Engineer: The target is an acylphosphatase-like domain-containing protein from a marine metagenome.

Target sequence: MSKITRFVVKGHVQGVGFRWATREQALQRGLCGWVQNCSDGSVEVLAKGAENTLSSFKTWLWQGPSGSRVSEIHVTLKEEESVADTFYIR

Starting nanobody, numbered sequentially: QVQLVESGGGLVQTGGSLRLSCAASGRTSLIYAMGWFRQAPGKEREFVSSIDSSDGKTFYANSVKGRFTISRDNAKNTVYLQMNSLKAEDTAVYYCAAALEVIITRRGESGFQYWGQGTQVTVSS

Predicted structure:
Amino acid sequence: MSKITRFVVKGHVQGVGFRWATREQALQRGLCGWVQNCSDGSVEVLAKGAENTLSSFKTWLWQGPSGSRVSEIHVTLKEEESVADTFYIR
Amino acid sequence: QVQLVESGGGLVQTGGSLRLSCAASGRTSLIYAMGWFRQAPGKEREFVSSIDSSDGKTFYANSVKGRFTISRDNAKNTVYLQMNSLKAEDTAVYYCAAALEVIITRRGESGFQYWGQGTQVTVSS
């Protein structure tokens, strides 16, 4: 069953290739959605896909790319949202 | 807004079993996790068990592992706590809780924002 999940990734996560790595990992898993930098220094991710796929993606977000340091991830479910058929950086 | 209603508490002898139910209503599609906490007289409220709605992963406090089982009926937005091999130290008010936002840290998952009014479980010998 497909779900839409919002992740807010906190820590040293901007300026370290996080958005590019997130897009690559999402595409490898067939997830749709987007990733963006936020003004407070966090990275926000919206991802749509199968529940097990989103779980493995969450585990990867916790790791992050080399040079990042993830301290917290805030996770919320989203209802009924139009999501593009690809995963992109915005 | 989420409302939680517990049921199934009562008096039971040591070694007995009870099954608690918690029905969720309101914006239940946004619930990330549901769980059970308990509070004995004069003690802090403590975690008992939880189940994630996203992947069905379950978590248990060490004191209840092997005796308690959490499960979910997705169609009814209801979670259950099957409590077997009950001991006097299981006597407490049991609270259902729901998390709409979960915070993941190096220490684990946290963030239960909605609570039921509790149901009394009393274990006597």

Analyst: All structures and binding outcomes here are computed, and none is measured.

Engineer: What happens with Y32V in the nanobody's CDR1 and S54I in CDR2?

Analyst: The pair gives a predicted gain and becomes the incumbent. Tyr32 hydrogen-bonds to target Lys58 and rests on Val75 and Leu77; valine gives up that bond but adds Thr76 to the packing. Ser54 only grazes target Glu51, whereas isoleucine reaches Leu77. Better nonpolar packing may explain the result, though neither mutation is isolated.

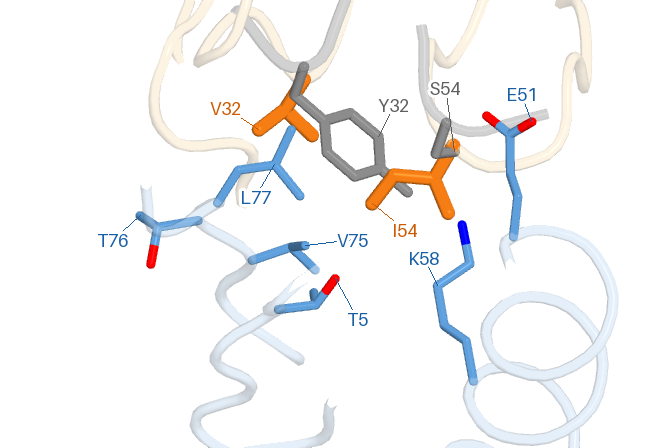
Y32V and S54I near target Lys58, Val75, Thr76 and Leu77, with old side chains gray, new ones orange and target residues blue. Dashes in these pictures mark polar contacts in a single prediction; the text follows the consensus of the predictions, so the two can differ.

Engineer: With those carried forward, what about D55N in CDR2 and R106E in CDR3?

Analyst: This is a poorer predicted binder. Asn55 hydrogen-bonds to target Ser55 but lacks the aspartate's salt bridge to Lys58. Arg106 lies against target Trp62 and bonds to the Val70 backbone, while glutamate only skims Trp62 and Ser71. Either change could be responsible.

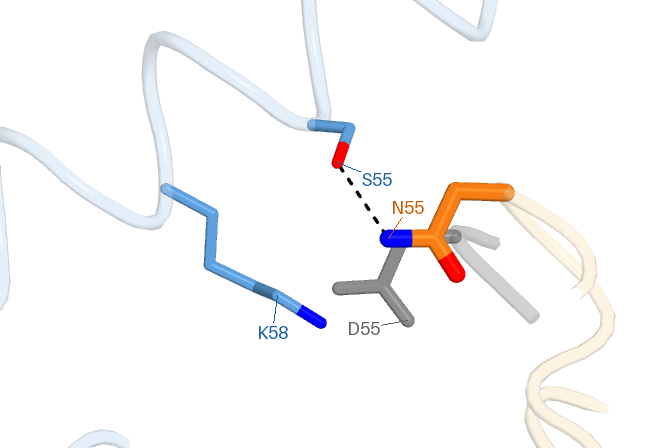
D55N beside target Ser55 and Lys58.

Engineer: And I103P, in CDR3?

Analyst: That brings a large predicted loss, with no reliable bound pose. Ile103 sits against target His74, and its neighbors Val102 and Ile104 pair backbone to backbone with target Val75 and Ile73. Proline restricts the backbone and has no amide hydrogen, so it probably disrupts this strand-like pairing.

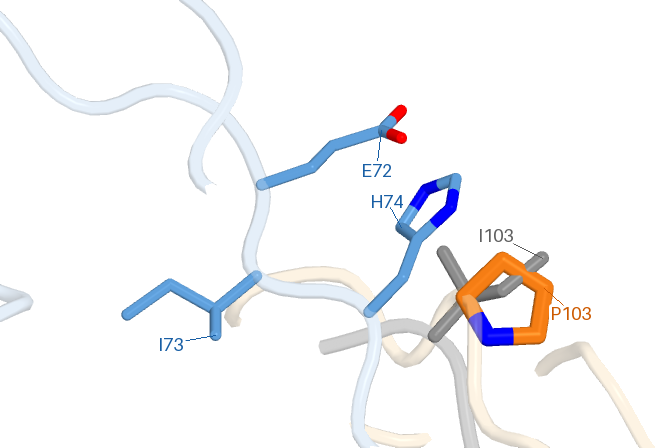
I103P beside target Glu72, Ile73 and His74.

Engineer: How does V32D fare together with D55G?

Analyst: The variant is a far poorer predicted binder, and its position on the target is uncertain. Val32 covers target Val75, Thr76 and Leu77, a largely nonpolar patch where burying a charge would be costly. Glycine also removes the Asp55 salt bridge to target Lys58, so this variant cannot separate the causes.

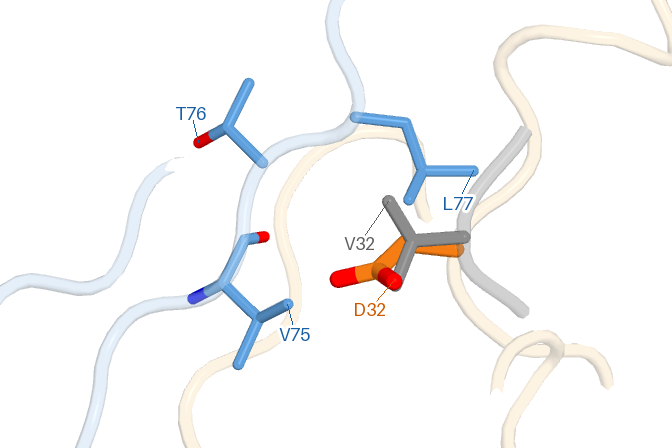
V32D beside target Val75, Thr76 and Leu77.

Engineer: What do R27T in CDR1 and I103V do?

Analyst: Predicted binding is about the same, and the incumbent stays. Thr27 makes no lasting contact in place of the arginine's salt bridge to target Glu79. Val103 meets target His74 as isoleucine does, and both branched residues suit a strand. The bridge seems dispensable, unless the mutations offset each other.

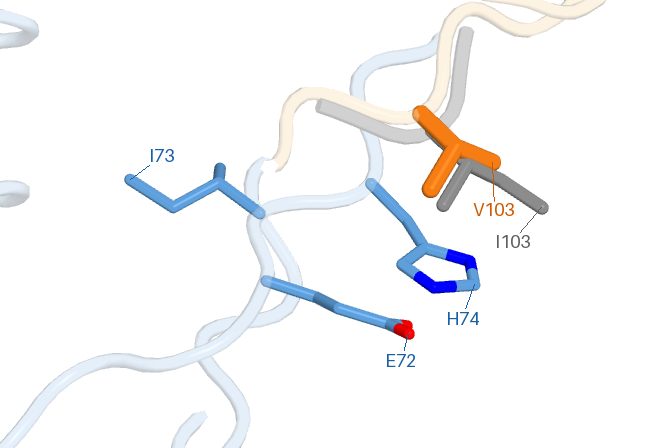
I103V beside target Glu72, Ile73 and His74.

Engineer: What about R106K alone?

Analyst: It makes no clear difference to the prediction and is not kept. Lysine only brushes target Trp62, Val70 and Ser71, losing the arginine's packing and hydrogen bond. Nanobody Ser29 and Asp55 gain hydrogen bonds to target Glu79 and Ser55, which may compensate.

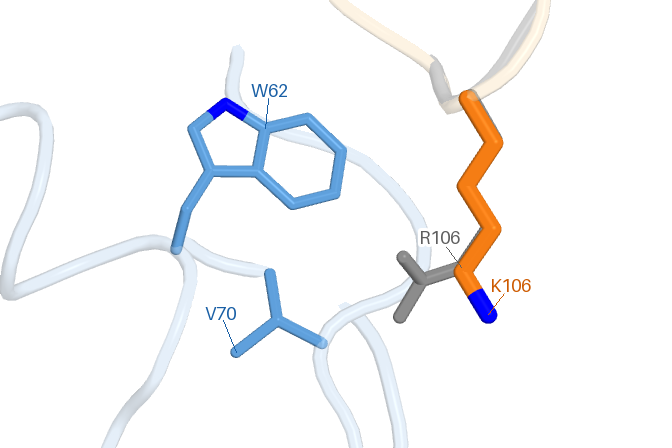
R106K beside target Trp62 and Val70.

Engineer: Suppose CDR3 takes a charge reversal, E109R.

Analyst: The result is a better predicted binder, and it becomes the incumbent. Glu109 bridges to target Lys58 in the starting design but has no stable contact by this stage. Arginine puts a positive charge near that lysine, which would normally repel, so its own contacts don't explain the gain. Hydrogen bonds from nanobody Ser29 and Asp55 appear, but they also accompany the neutral R106K.

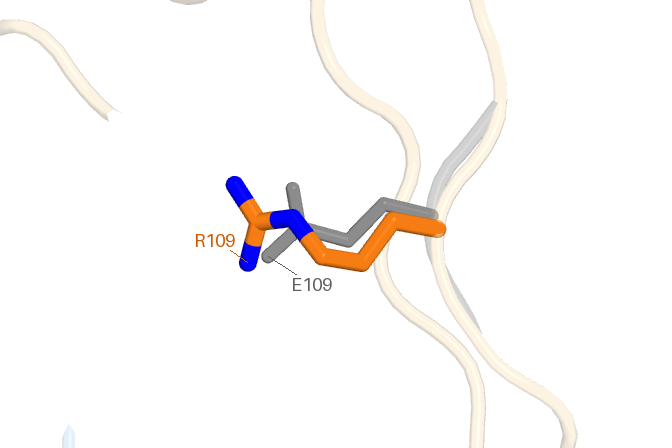
E109R, with no target residue close enough to be drawn.

Engineer: With Arg109 in place, what does T105E do in CDR3?

Analyst: It causes a predicted loss. Thr105 rests against target Glu72. Glutamate keeps that contact but sets two negative charges side by side, and their repulsion is the likely cost.

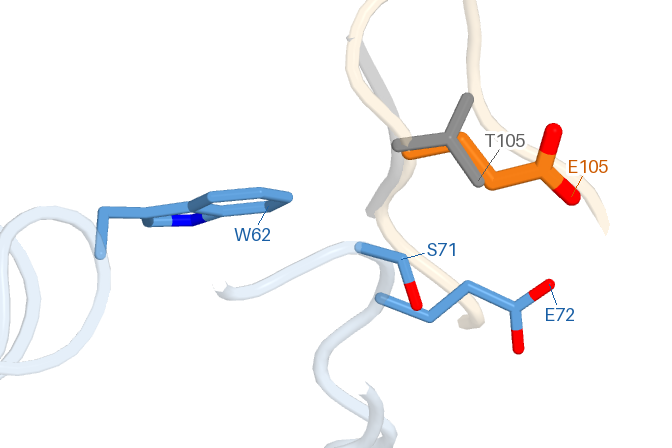
T105E near target Trp62, Ser71 and Glu72.

Engineer: How about V32Y combined with D55N?

Analyst: The pair makes a poorer predicted binder. Tyr32 regains its hydrogen bond to target Lys58 but drops the valine's contact with Thr76. Asn55 still touches target Ser55, without the aspartate's hydrogen bond there or its bridge to Lys58. Either mutation might account for the decline.

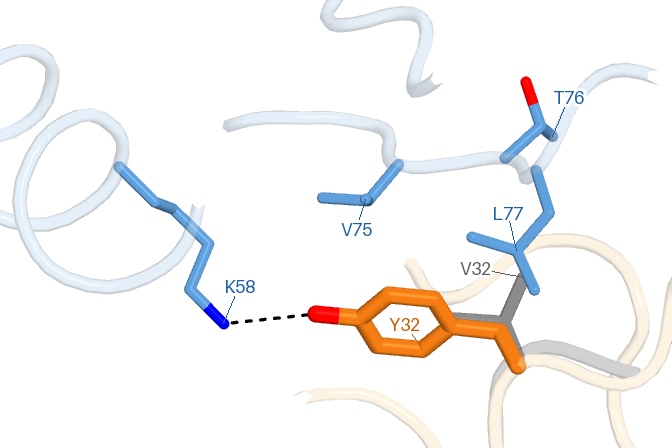
V32Y near target Lys58, Val75, Thr76 and Leu77.

Engineer: And V32Y by itself?

Analyst: That is also a predicted loss, so tyrosine is enough to set the design back. It again trades target Thr76 for a bond to Lys58, and nanobody Thr105 comes away from target Glu72. I infer that compact valine fits this strand surface better than a bulky ring, even one offering a hydrogen bond.

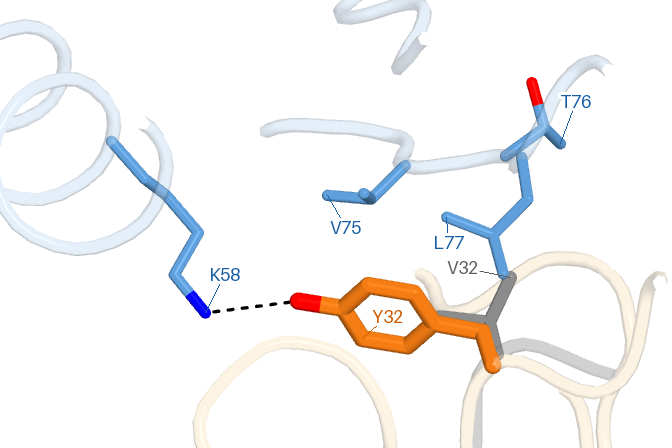
V32Y alone, near target Lys58, Val75, Thr76 and Leu77.

Engineer: What comes of E101M in CDR3?

Analyst: Methionine gives a poorer predicted binder. Both side chains lie against target His74 and Thr76, but only glutamate hydrogen-bonds to the histidine. This polar spot seems to prefer a polar partner to packing alone.

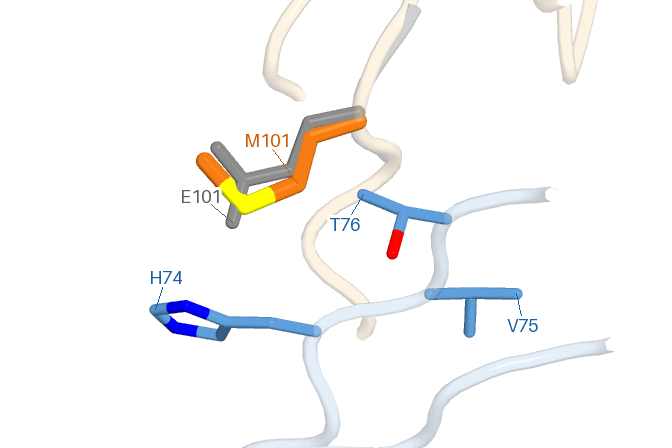
E101M beside target His74, Val75 and Thr76.

Engineer: What if L100Y, also in CDR3, accompanies I103P?

Analyst: The predicted loss is large, and no dependable pose emerges. Leu100 makes only glancing contact with target Val75 and Thr76, while Ile103 leans on His74. Proline alone has the same effect earlier, so this says little about Tyr100.

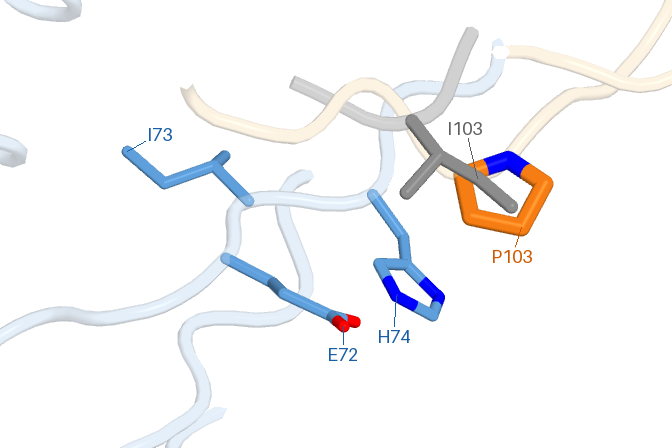
I103P, from the variant with L100Y, beside target Glu72, Ile73 and His74.

Engineer: How do S29A in CDR1 and I104F in CDR3 compare with the incumbent?

Analyst: Together they give a predicted loss. Ala29 cannot make the serine's hydrogen bond to target Glu79 and only grazes Leu77. Phe104 keeps the isoleucine's backbone bond to target Ile73 and contact with Trp62, adding Lys58 and Val75. Nanobody Asp55 meanwhile loses its bridge to Lys58. The extra packing does not yield a net benefit, but neither mutation can be singled out.

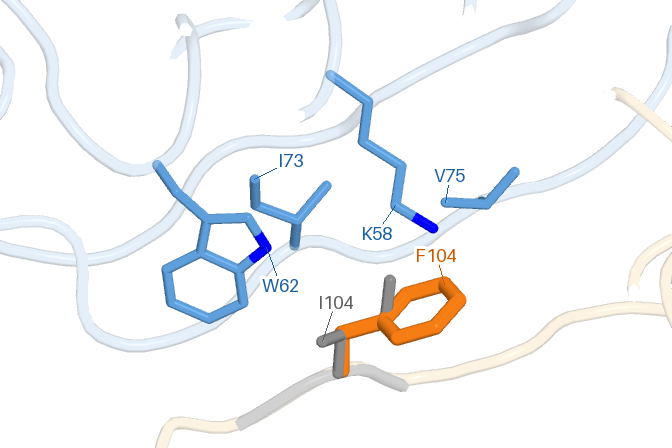
I104F among target Lys58, Trp62, Ile73 and Val75.

Engineer: What is the effect of I54A?

Analyst: Predicted binding is essentially unchanged, and isoleucine stays. In this incumbent Ile54 only skims target Thr5, Glu51, Leu54 and Leu77, as does alanine. Its bulk apparently contributes little here.

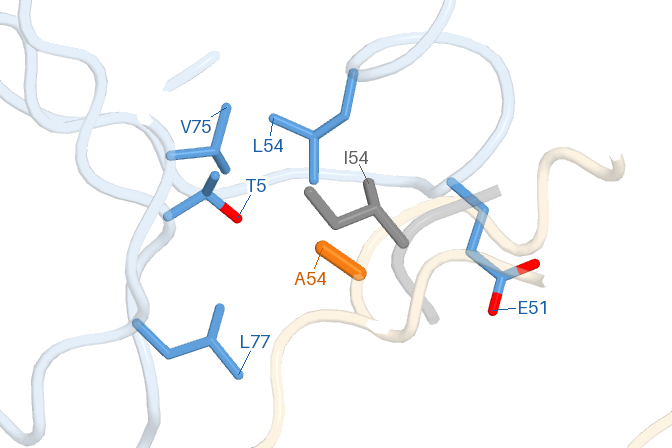
I54A near target Thr5, Glu51, Leu54, Val75 and Leu77.

Engineer: And D55G on its own?

Analyst: It yields a predicted gain and takes over as incumbent. Glycine gives up the aspartate's bonds to target Ser55 and Lys58, making only faint contact with Glu51 and Ser55. However, nanobody Ile54 now packs against target Lys3 and Glu51, and Val102 against Val75. A smaller, more flexible residue may let the loop settle closer. This also points to Asp32 as the likelier problem in the V32D and D55G pair, although the background differs.

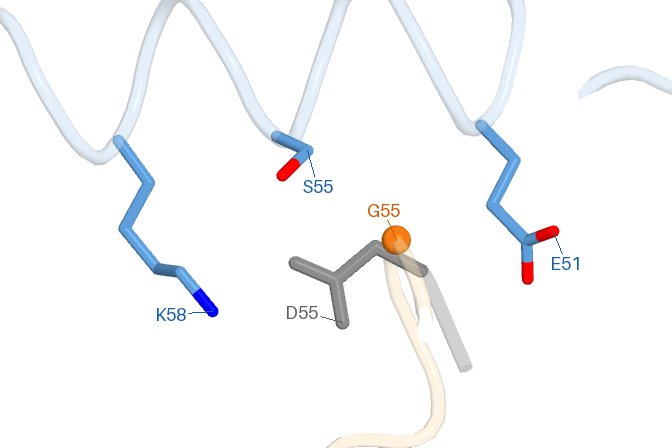
D55G near target Glu51, Ser55 and Lys58.

Engineer: Building on Gly55, what about I54N with I104Y?

Analyst: This is a better predicted binder and the new incumbent. Asn54 trades the isoleucine's broad packing for a hydrogen bond to target Thr5, while staying against Leu54. Tyr104 keeps the backbone bond to target Ile73 and the Trp62 contact, adds Val75, and hydrogen-bonds to Lys58, which phenylalanine's side chain cannot do. Nanobody Arg106 gains a bond to the target's Trp62 backbone, while Glu101 loses its bond to His74. The new polar contacts plausibly help, but the credit belongs to the pair.

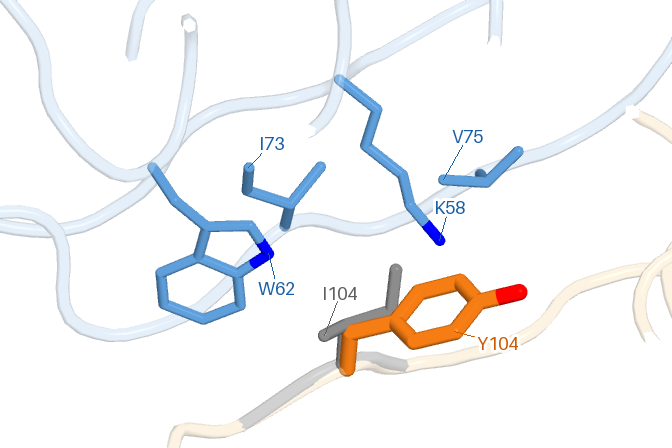
I104Y among target Lys58, Trp62, Ile73 and Val75.

Engineer: Which design is best overall?

Analyst: This incumbent, carrying Y32V, S54N, D55G, I104Y and E109R. It is a far better predicted binder than the start, with a confidently modelled interface.

Its sequence: QVQLVESGGGLVQTGGSLRLSCAASGRTSLIVAMGWFRQAPGKEREFVSSIDSNGGKTFYANSVKGRFTISRDNAKNTVYLQMNSLKAEDTAVYYCAAALEVIYTRRGRSGFQYWGQGTQVTVSS

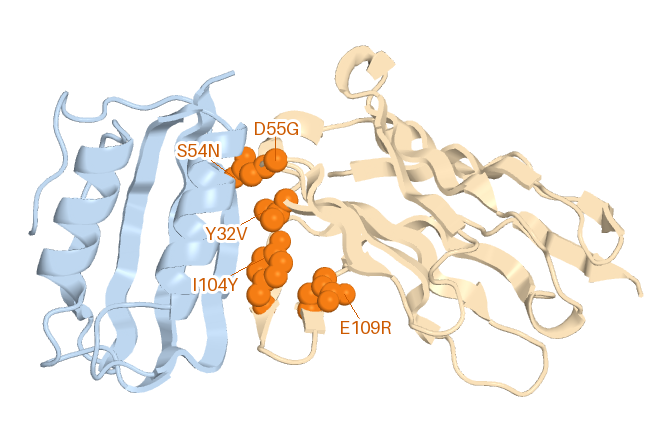
The whole final complex, with the target pale blue, the nanobody pale orange and side chains differing from the start as orange spheres.

Engineer: What does this target want from a binder?

Analyst: The predictions favor a CDR3 that pairs with the target's strand, through the backbones of nanobody residues 102 and 104 with Val75 and Ile73. Between them, isoleucine or valine at 103 suits target His74. Compact, nonpolar Val32 suits the surface around target Val75 and Thr76. Tyr104 spans target Trp62 and Lys58, and Asn54 bonds to Thr5, though these two are supported only together.

On the nanobody, the predictions also favor glycine at 55, glutamate over methionine at 101 and, for unclear reasons, arginine at 109. Arg106 lies against target Trp62, but lysine does about as well. Salt bridges from nanobody Arg27, Asp52 and Arg72 to target Glu79, Lys58 and Glu51 complete the modelled interface, without evidence that any is essential.

The predictions argue against proline at 103, tyrosine and probably aspartate at 32, and a negative charge at 105 facing target Glu72.